Interviewer: A phenylalanine stands out from a helix at this site, offering a binder a broad aromatic face. It belongs to our target, an HNH nuclease domain-containing protein from Cyanobacteriota.

The target sequence is: METNSADNLARLYGELFVLLQQEEKLRQETERKLEKAKAVIDPRKQFNNWLKTNSGQTWKRKQFELQGSMCAACKTSLRFEDAVVHHVLPLKDFGSAANKPENFKLLHPGCNLAIGTKIVDF

The starting nanobody, our current lead, is: EVQLVESGGGLVQPGRSLTLSCAASGFTFSTSKMGWYRQAPGKQRELVAAIYGSLGLYADSVKGRFTISRDNAKNSIYLQMNSLRPEDTALYYCAKTGFLPGGYYGGDIKNYWGQGTQVTVSS

Here is the predicted structure of the unmutated complex.
């Protein structure tokens, strides 16, 4: 009976370990699916949140300098305070994959409105 | 005058590969955003892939199978199409849009099209 009790306890611990691993696996799968759905549903929110961070603002200042303080569309003077970030390959068509800094340019607000998403609008 | 000339289409069996080419002229090529669209019979034209600089992005239906690339020395973009399926059968168009000098408000930010090249995937 004591040997059988030790064997039963070991078996129960083994069964618990399997159940805990299965639970963790399901939790990880669920989190992955949820994160994928959020990325598909709200790429604009992801972009806006990134732009508010120190990393996003540091990128924006470096990009402004790289553009020579000029709008990428019209090539005339741009104030940093007026600069809007344009997705060259549109967020509408490519989702979160378009949220890459090499896909961003700084434009005047008016230039940004004029261009819109025309690369994919025929 | 912007000119886009597609080539490389043809008839292939499912699972095979094709490379489409688009030779471009009449604009500053290296700074332009360009893309590939396709239109199957009875369907609306749909985006396949687009490229800006070295960044290529893809429609979900072709991710992992198609690759867009650019060769600035040849003023050309390419579409490498691997693992072709019958549903890839379509007329494929090269397209471009870009910033026109002096025309950023109310100016002609036009999309330009090539003539298309036919891709047919059939047994």
């Amino acid at each position: 009976m004591e040997t059988n009790s030790a064997d039963n306890l070991a078996r129960l611990y083994g069964e618990l370990f399997v159940l805990l691993q299965q639970e963790e696996k399901l939790r990880q799968e669920t989190e992955r699916k949820l994160e994928k759905a959020k990325a598909v549903i709200d790429p604009r929110k992801q972009f806006n949140n990134w732009l508010k961070t120190n990393s996003g603002q540091t990128w924006k200042r470096k990009q402004f300098e790289l553009q020579g303080s000029m709008c990428a569309a019209c090539k005339t003077s741009l104030r940093f305070e007026d600069a809007v970030v344009h997705h060259v390959l549109p967020l509408k068509d490519f989702g979160s994959a378009a949220n890459k800094p090499e896909n961003f340019k700084l434009l005047h607000p008016g230039c940004n409105l004029a261009i819109g998403t025309k690369i994919v609008d025929f | 005058e912007v000119q886009l000339v597609e080539s490389g289409g043809g008839l292939v069996q499912p699972g095979r590969s094709l490379t489409l080419s688009c030779a471009a002229s009449g604009f500053t090529f290296s700074t332009s955003k360009m893309g590939w669209y396709r239109q199957a019979p009875g369907k609306q034209r749909e985006l396949v892939a687009a490229i800006y600089g070295s960044l290529g992005l893809y429609a979900d239906s072709v991710k992992g199978r198609f690759t867009i690339s650019r060769d600035n020395a040849k003023n050309s973009i390419y579409l490498q199409m691997n693992s072709l399926r019958p549903e890839d059968t379509a007329l494929y168009y090269c397209a471009k849009t870009g910033f026109l000098p002096g025309g950023y408000y109310g100016g002609d930010i036009k999309n330009y099209w090539g003539q298309g090249t036919q891709v047919t995937v059939s047994s």

How does it sit?

Designer: Its CDR2 loop covers that residue, target Phe94, along with target Leu89, while CDR3 reaches toward the target's C-terminal stretch. Numbering runs sequentially along each chain, without an antibody scheme. Every structure and binding outcome here is predicted, and none is measured.

Interviewer: What does Leu55Arg do in CDR2?

Designer: It is predicted to be severely damaging. The leucine lies against target Leu89, Lys100, Glu102 and Asn103, whereas the mutant has no reliable placement. A long, charged side chain may be a poor fit beside the target's leucine and lysine.

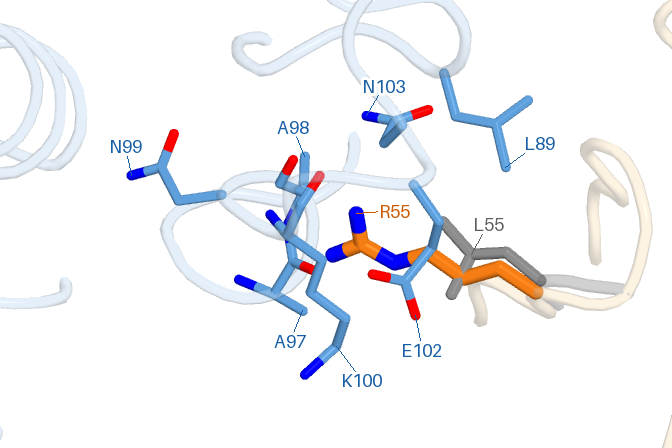
Leu55Arg overlaid on the earlier pose near target Leu89, Lys100, Glu102 and Asn103, with the old side chain gray, the new one orange and target residues blue. In every panel, a dashed line is a polar contact in that particular model; only those that persist from model to model count as bonds in the text.

Interviewer: And the uncharged Leu55Tyr?

Designer: This mutant is also a far poorer predicted binder. Leucine's contacts give way to an uncertain pose, so charge cannot be the whole story. The ring may be too large and rigid for the space.

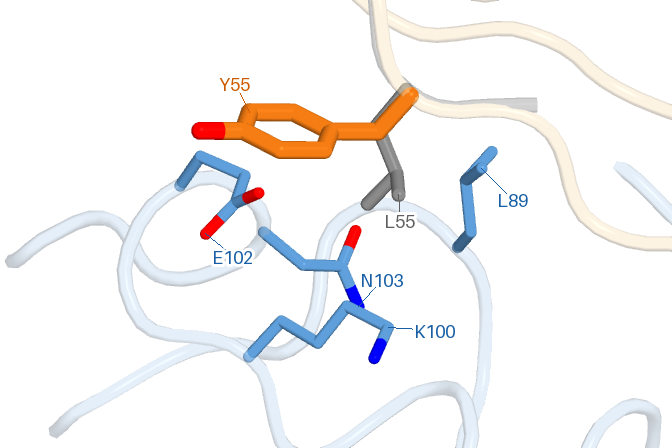
Leu55Tyr overlaid on the earlier pose, with target Leu89, Lys100, Glu102 and Asn103.

Interviewer: How about Lys33Tyr in CDR1?

Designer: It is predicted to impair binding greatly. The lysine touches target Val88 and Leu89 and hydrogen-bonds to the Val88 backbone. With tyrosine, no convincing complex emerges, perhaps because a bulky ring cannot follow the path of that flexible chain.

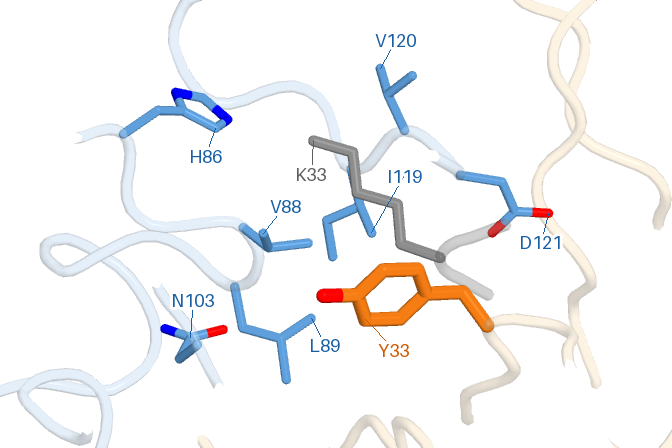
Lys33Tyr among target Val88, Leu89, Val120 and Asp121.

Interviewer: Moving to CDR3, what about Tyr104Ser?

Designer: It is predicted to be tolerated, with no real change, so the current lead stays. Tyrosine rests on target Cys74 and Cys111, while serine makes no lasting contact. The ring apparently contributes little.

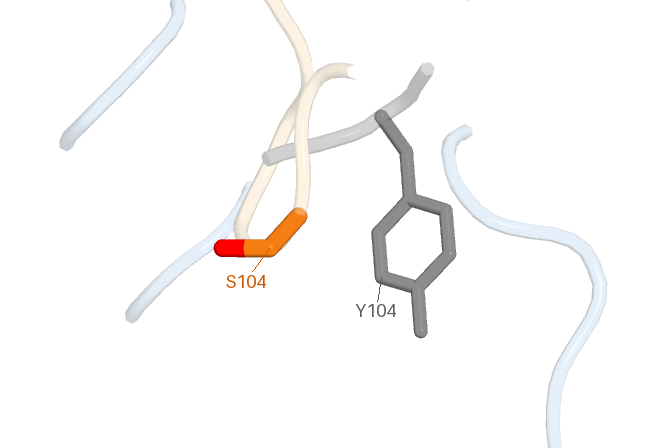
Tyr104Ser with the old binder overlaid on the new pose and no target residue near enough to draw.

Interviewer: What happens with Leu57Val in CDR2?

Designer: The modelled interface deteriorates sharply. Leucine fills a hydrophobic patch formed by target Leu89, Phe94, Ala97 and Ala98, and the mutant cannot be placed with confidence. Valine is also nonpolar, but it is shorter and branches nearer the backbone, which probably spoils the fit.

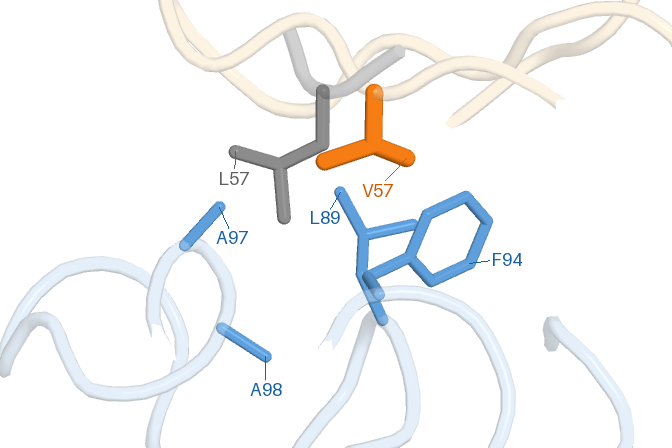
Leu57Val beside target Leu89, Phe94, Ala97 and Ala98.

Interviewer: And Tyr52His, in the same loop?

Designer: That mutant is predicted to bind far worse. Tyrosine spans target Val88, Leu89 and Lys105, while histidine leaves the pose unresolved. Its smaller, more polar ring may cover those nonpolar surfaces inadequately.

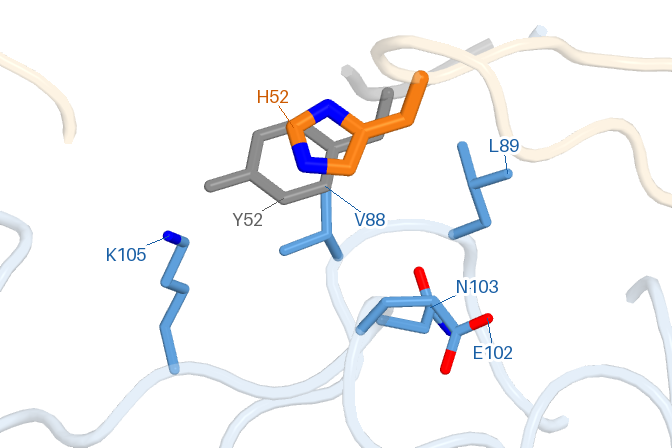
Tyr52His with target Val88, Leu89, Asn103 and Lys105.

Interviewer: What does Asn111Gln do near the end of CDR3?

Designer: It is predicted to impair binding. Asparagine hydrogen-bonds to the backbone of target Asp121, but glutamine holds no consistent contact. Both carry an amide, so the extra carbon likely moves that group out of position.

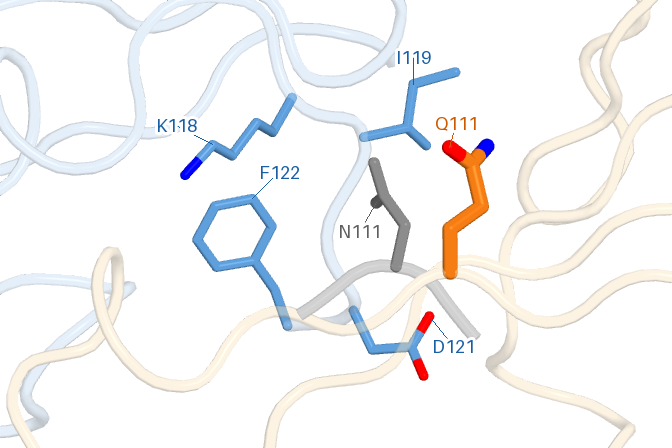
Asn111Gln near target Lys118, Ile119, Asp121 and Phe122.

Interviewer: How does Tyr105Phe fare, also in CDR3?

Designer: It is predicted to be neutral and is not kept. Tyrosine lies on target Gly110 and Cys111 and hydrogen-bonds to the latter's backbone, whereas phenylalanine only grazes Gly110. Gains elsewhere may compensate: binder Thr97 bonds to the backbone of target Ile119, and binder Phe99 meets target Cys74.

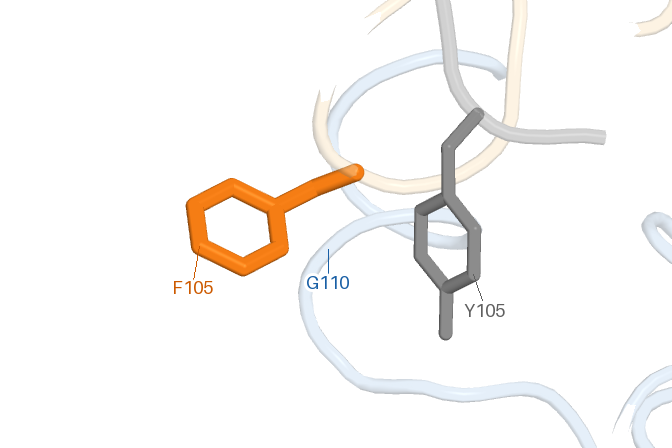
Tyr105Phe beside target Gly110, with the old binder overlaid on the new pose.

Interviewer: What about Thr97Tyr, early in CDR3?

Designer: The modelled interface improves greatly, and this mutant becomes the current lead. Threonine has no stable contact, while tyrosine reaches target Ile119, whose hydrocarbon side chain suits an aromatic face.

The pose also shifts. Binder Lys33 trades its hydrogen bond with the target's Val88 backbone for one with the Val120 backbone, settles against target Asp121 and bonds to it through its own backbone. Binder Tyr37 leaves target Phe122, and binder Tyr52 leaves target Lys105. The benefit may come from this rearrangement as well as from the ring itself.

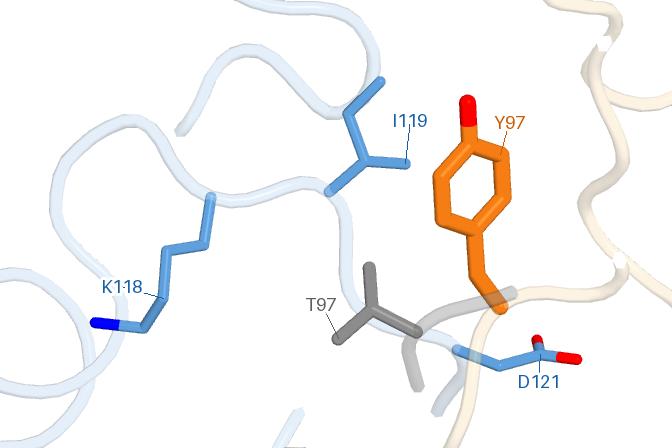
Thr97Tyr with target Lys118, Ile119 and Asp121.

Interviewer: With that carried forward, what does Leu100Thr do in CDR3?

Designer: It is predicted to be highly damaging. In the current lead, this leucine nestles against target Ile115 and Val120, and threonine keeps neither contact. It is probably too short and polar to bridge those hydrophobic side chains.

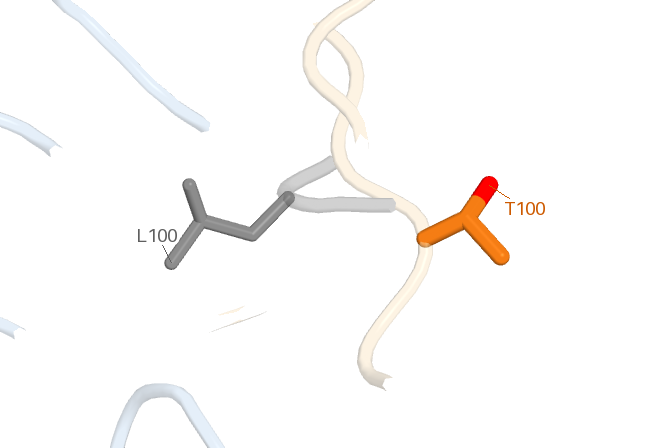
Leu100Thr with the old binder overlaid on the new pose and no target residue within drawing range.

Interviewer: And Tyr104Ile, further along the loop?

Designer: Predicted binding is about the same, so tyrosine stays. The ring now touches target Cys74, while isoleucine touches both Cys74 and Cys111 of the target. Together with the serine mutant, this suggests a permissive position where added contact counts for little.

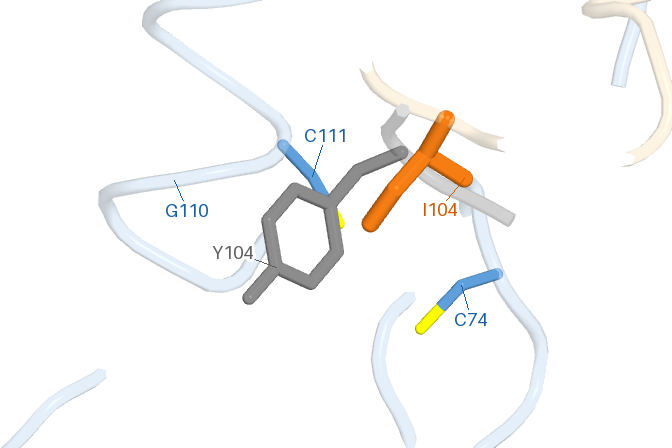
Tyr104Ile near target Cys74, Gly110 and Cys111.

Interviewer: What happens with Tyr97Val?

Designer: It gives a far poorer predicted binder. Tyrosine leans on target Ile119, but with valine no dependable pose appears. Valine resembles the original threonine in shape, so the position seems to need reach or a broad ring, beyond mere hydrophobicity.

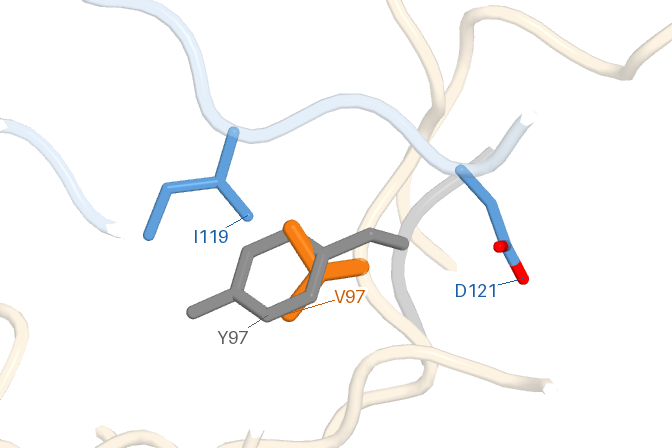
Tyr97Val overlaid on the earlier pose, with target Ile119 and Asp121.

Interviewer: Back in CDR1, how about Lys33Thr?

Designer: It is predicted to be advantageous, making Thr97Tyr + Lys33Thr the current lead. Lysine touches target Val88, bonds to the target's Val120 backbone and forms a salt bridge with target Asp121. Threonine gives those up, keeps the packing and backbone hydrogen bond with Asp121, and adds a side-chain hydrogen bond to it.

A short hydroxyl side chain may hold that carboxylate at less cost in flexibility. Other contacts move too: binder Tyr52 regains target Lys105, binder Tyr97 gains target Val120, and binder Leu100 exchanges target Val120 for Cys111.

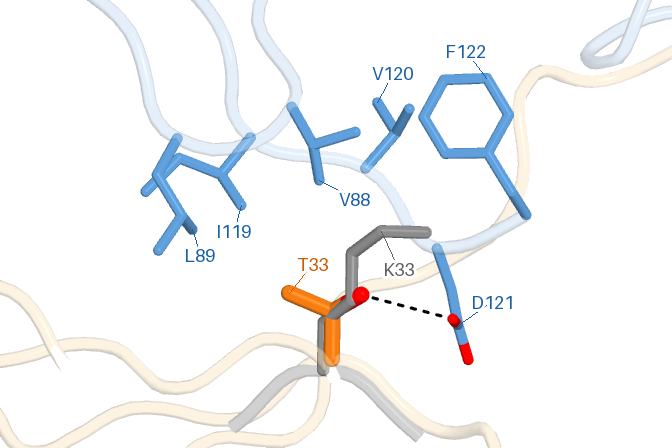
Lys33Thr among target Val88, Leu89, Val120 and Asp121.

Interviewer: And Thr33Ile at that position?

Designer: It is predicted to be tolerated without a gain, so threonine remains. Isoleucine still touches target Asp121 but loses the hydrogen bonds to it. Binder Tyr52 parts from target Lys105, and binder Lys96 loses its salt bridge to Asp121. Meanwhile, binder Leu100 gains contact with target Ala73 and a backbone-to-backbone bond with Asp121, which may offset the losses. The hydroxyl therefore looks dispensable.

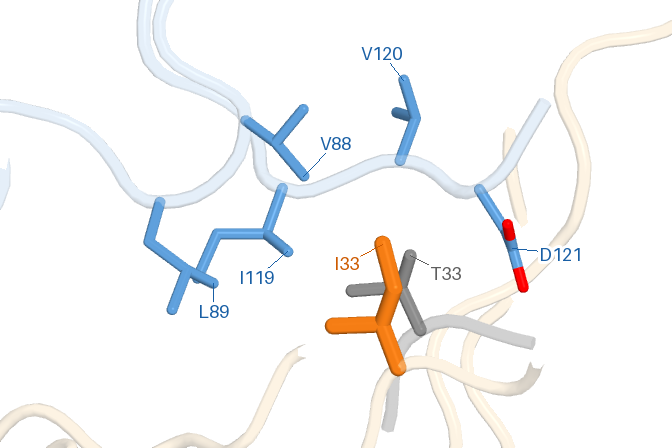
Thr33Ile beside target Val88, Ile119, Val120 and Asp121.

Interviewer: What does Leu57Ile do in CDR2?

Designer: This mutant is predicted to bind much worse. Isoleucine retains target Leu89, Phe94 and Ala98 but misses Ala97. The binder's framework Leu47 also loses target Asp93, and binder Ala50 loses target Phe94. Isoleucine matches leucine in size and shares valine's early branch, so shape seems decisive here.

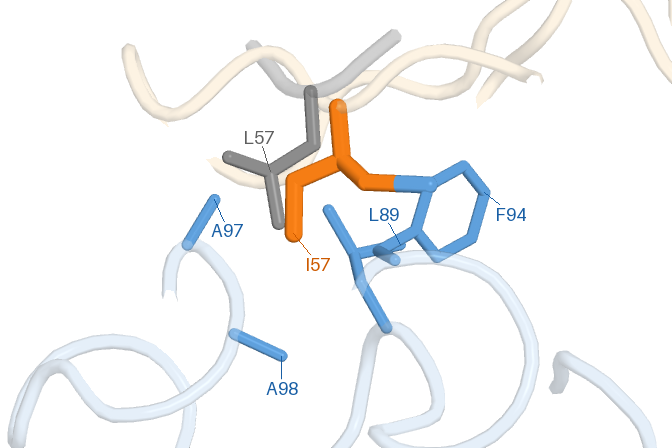
Leu57Ile with target Leu89, Phe94, Ala97 and Ala98.

Interviewer: How about Ala50Val, at the start of that loop?

Designer: The modelled interface deteriorates markedly. Both residues touch target Leu89 and Phe94, so the local contacts do not explain it. Binder Leu47 loses target Asp93 and binder Leu100 loses target Cys111, hinting that extra bulk nudges the surfaces apart.

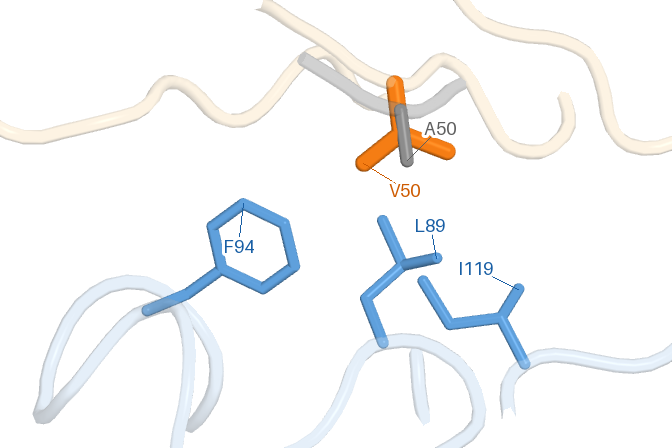
Ala50Val near target Leu89, Phe94 and Ile119.

Interviewer: And Lys96His, at the base of CDR3?

Designer: It is predicted to be damaging. Lysine's salt bridge with target Asp121 becomes a simple packing contact. Histidine is shorter and mostly uncharged at neutral pH, so it is likely a poorer partner for the carboxylate.

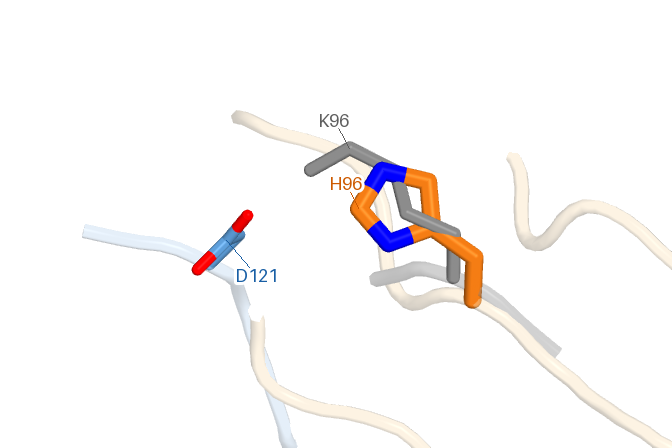
Lys96His beside target Asp121.

Interviewer: What about Leu55Gln in CDR2?

Designer: It is predicted to impair binding severely. In the current lead, leucine rests against target Lys100, Glu102 and Asn103, while glutamine only brushes target Leu89, Ala97, Lys100 and Glu102. Binder Tyr52 also loses target Asn103. Polar residues have nonpolar carbon stems, and a compact hydrophobic side chain may suit those best, which would fit the arginine and tyrosine outcomes too.

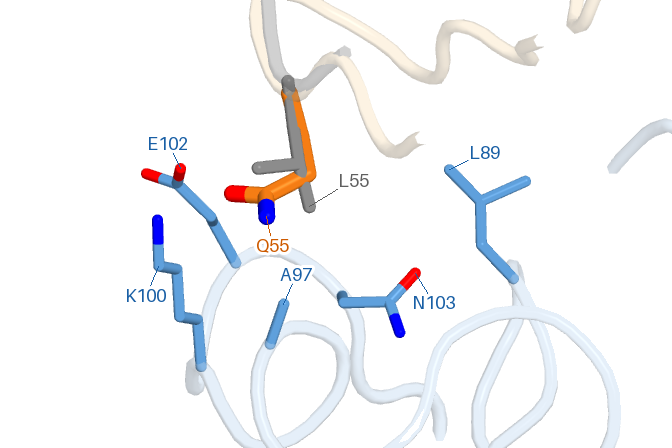
Leu55Gln among target Leu89, Ala97, Lys100, Glu102 and Asn103.

Interviewer: Which design comes out best overall?

Designer: Lys33Thr + Thr97Tyr, a far better predicted binder than the start, with a confidently modelled interface.

Its sequence is: EVQLVESGGGLVQPGRSLTLSCAASGFTFSTSTMGWYRQAPGKQRELVAAIYGSLGLYADSVKGRFTISRDNAKNSIYLQMNSLRPEDTALYYCAKYGFLPGGYYGGDIKNYWGQGTQVTVSS

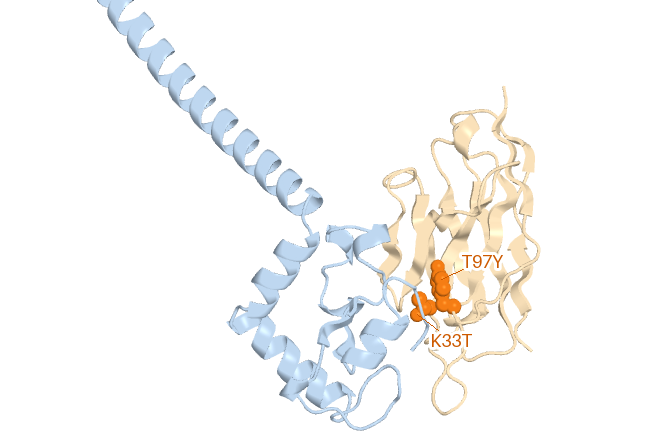
The whole final complex, with the target pale blue, the binder pale orange and the Lys33Thr + Thr97Tyr side chains as orange spheres.

Interviewer: So what does this target want from a binder?

Designer: The predictions favor a closely fitted, largely nonpolar CDR2 around target Leu89 and Phe94. On the binder, that means a small Ala50, an aromatic Tyr52 and leucines at 55 and 57, with framework Leu47 alongside.

Along the target's C-terminal stretch, they favor side chains with reach: binder Tyr97 on target Ile119 and Val120, and binder Leu100 on target Cys111, Ala114 and Ile115. Target Asp121 is the polar focus, met by the binder's positive Lys96, Gly98 backbone and compact Thr33, where isoleucine does about as well.

The binder changes to avoid are extra bulk at 50, histidine at 52 or 96, polar or bulky replacements at 55, early branching at 57, and short side chains at 97 or 100. In the starting pose, tyrosine at 33 and glutamine at 111 are also disfavored. Binder position 104 and the hydroxyl of binder Tyr105 appear to leave the most room for variation.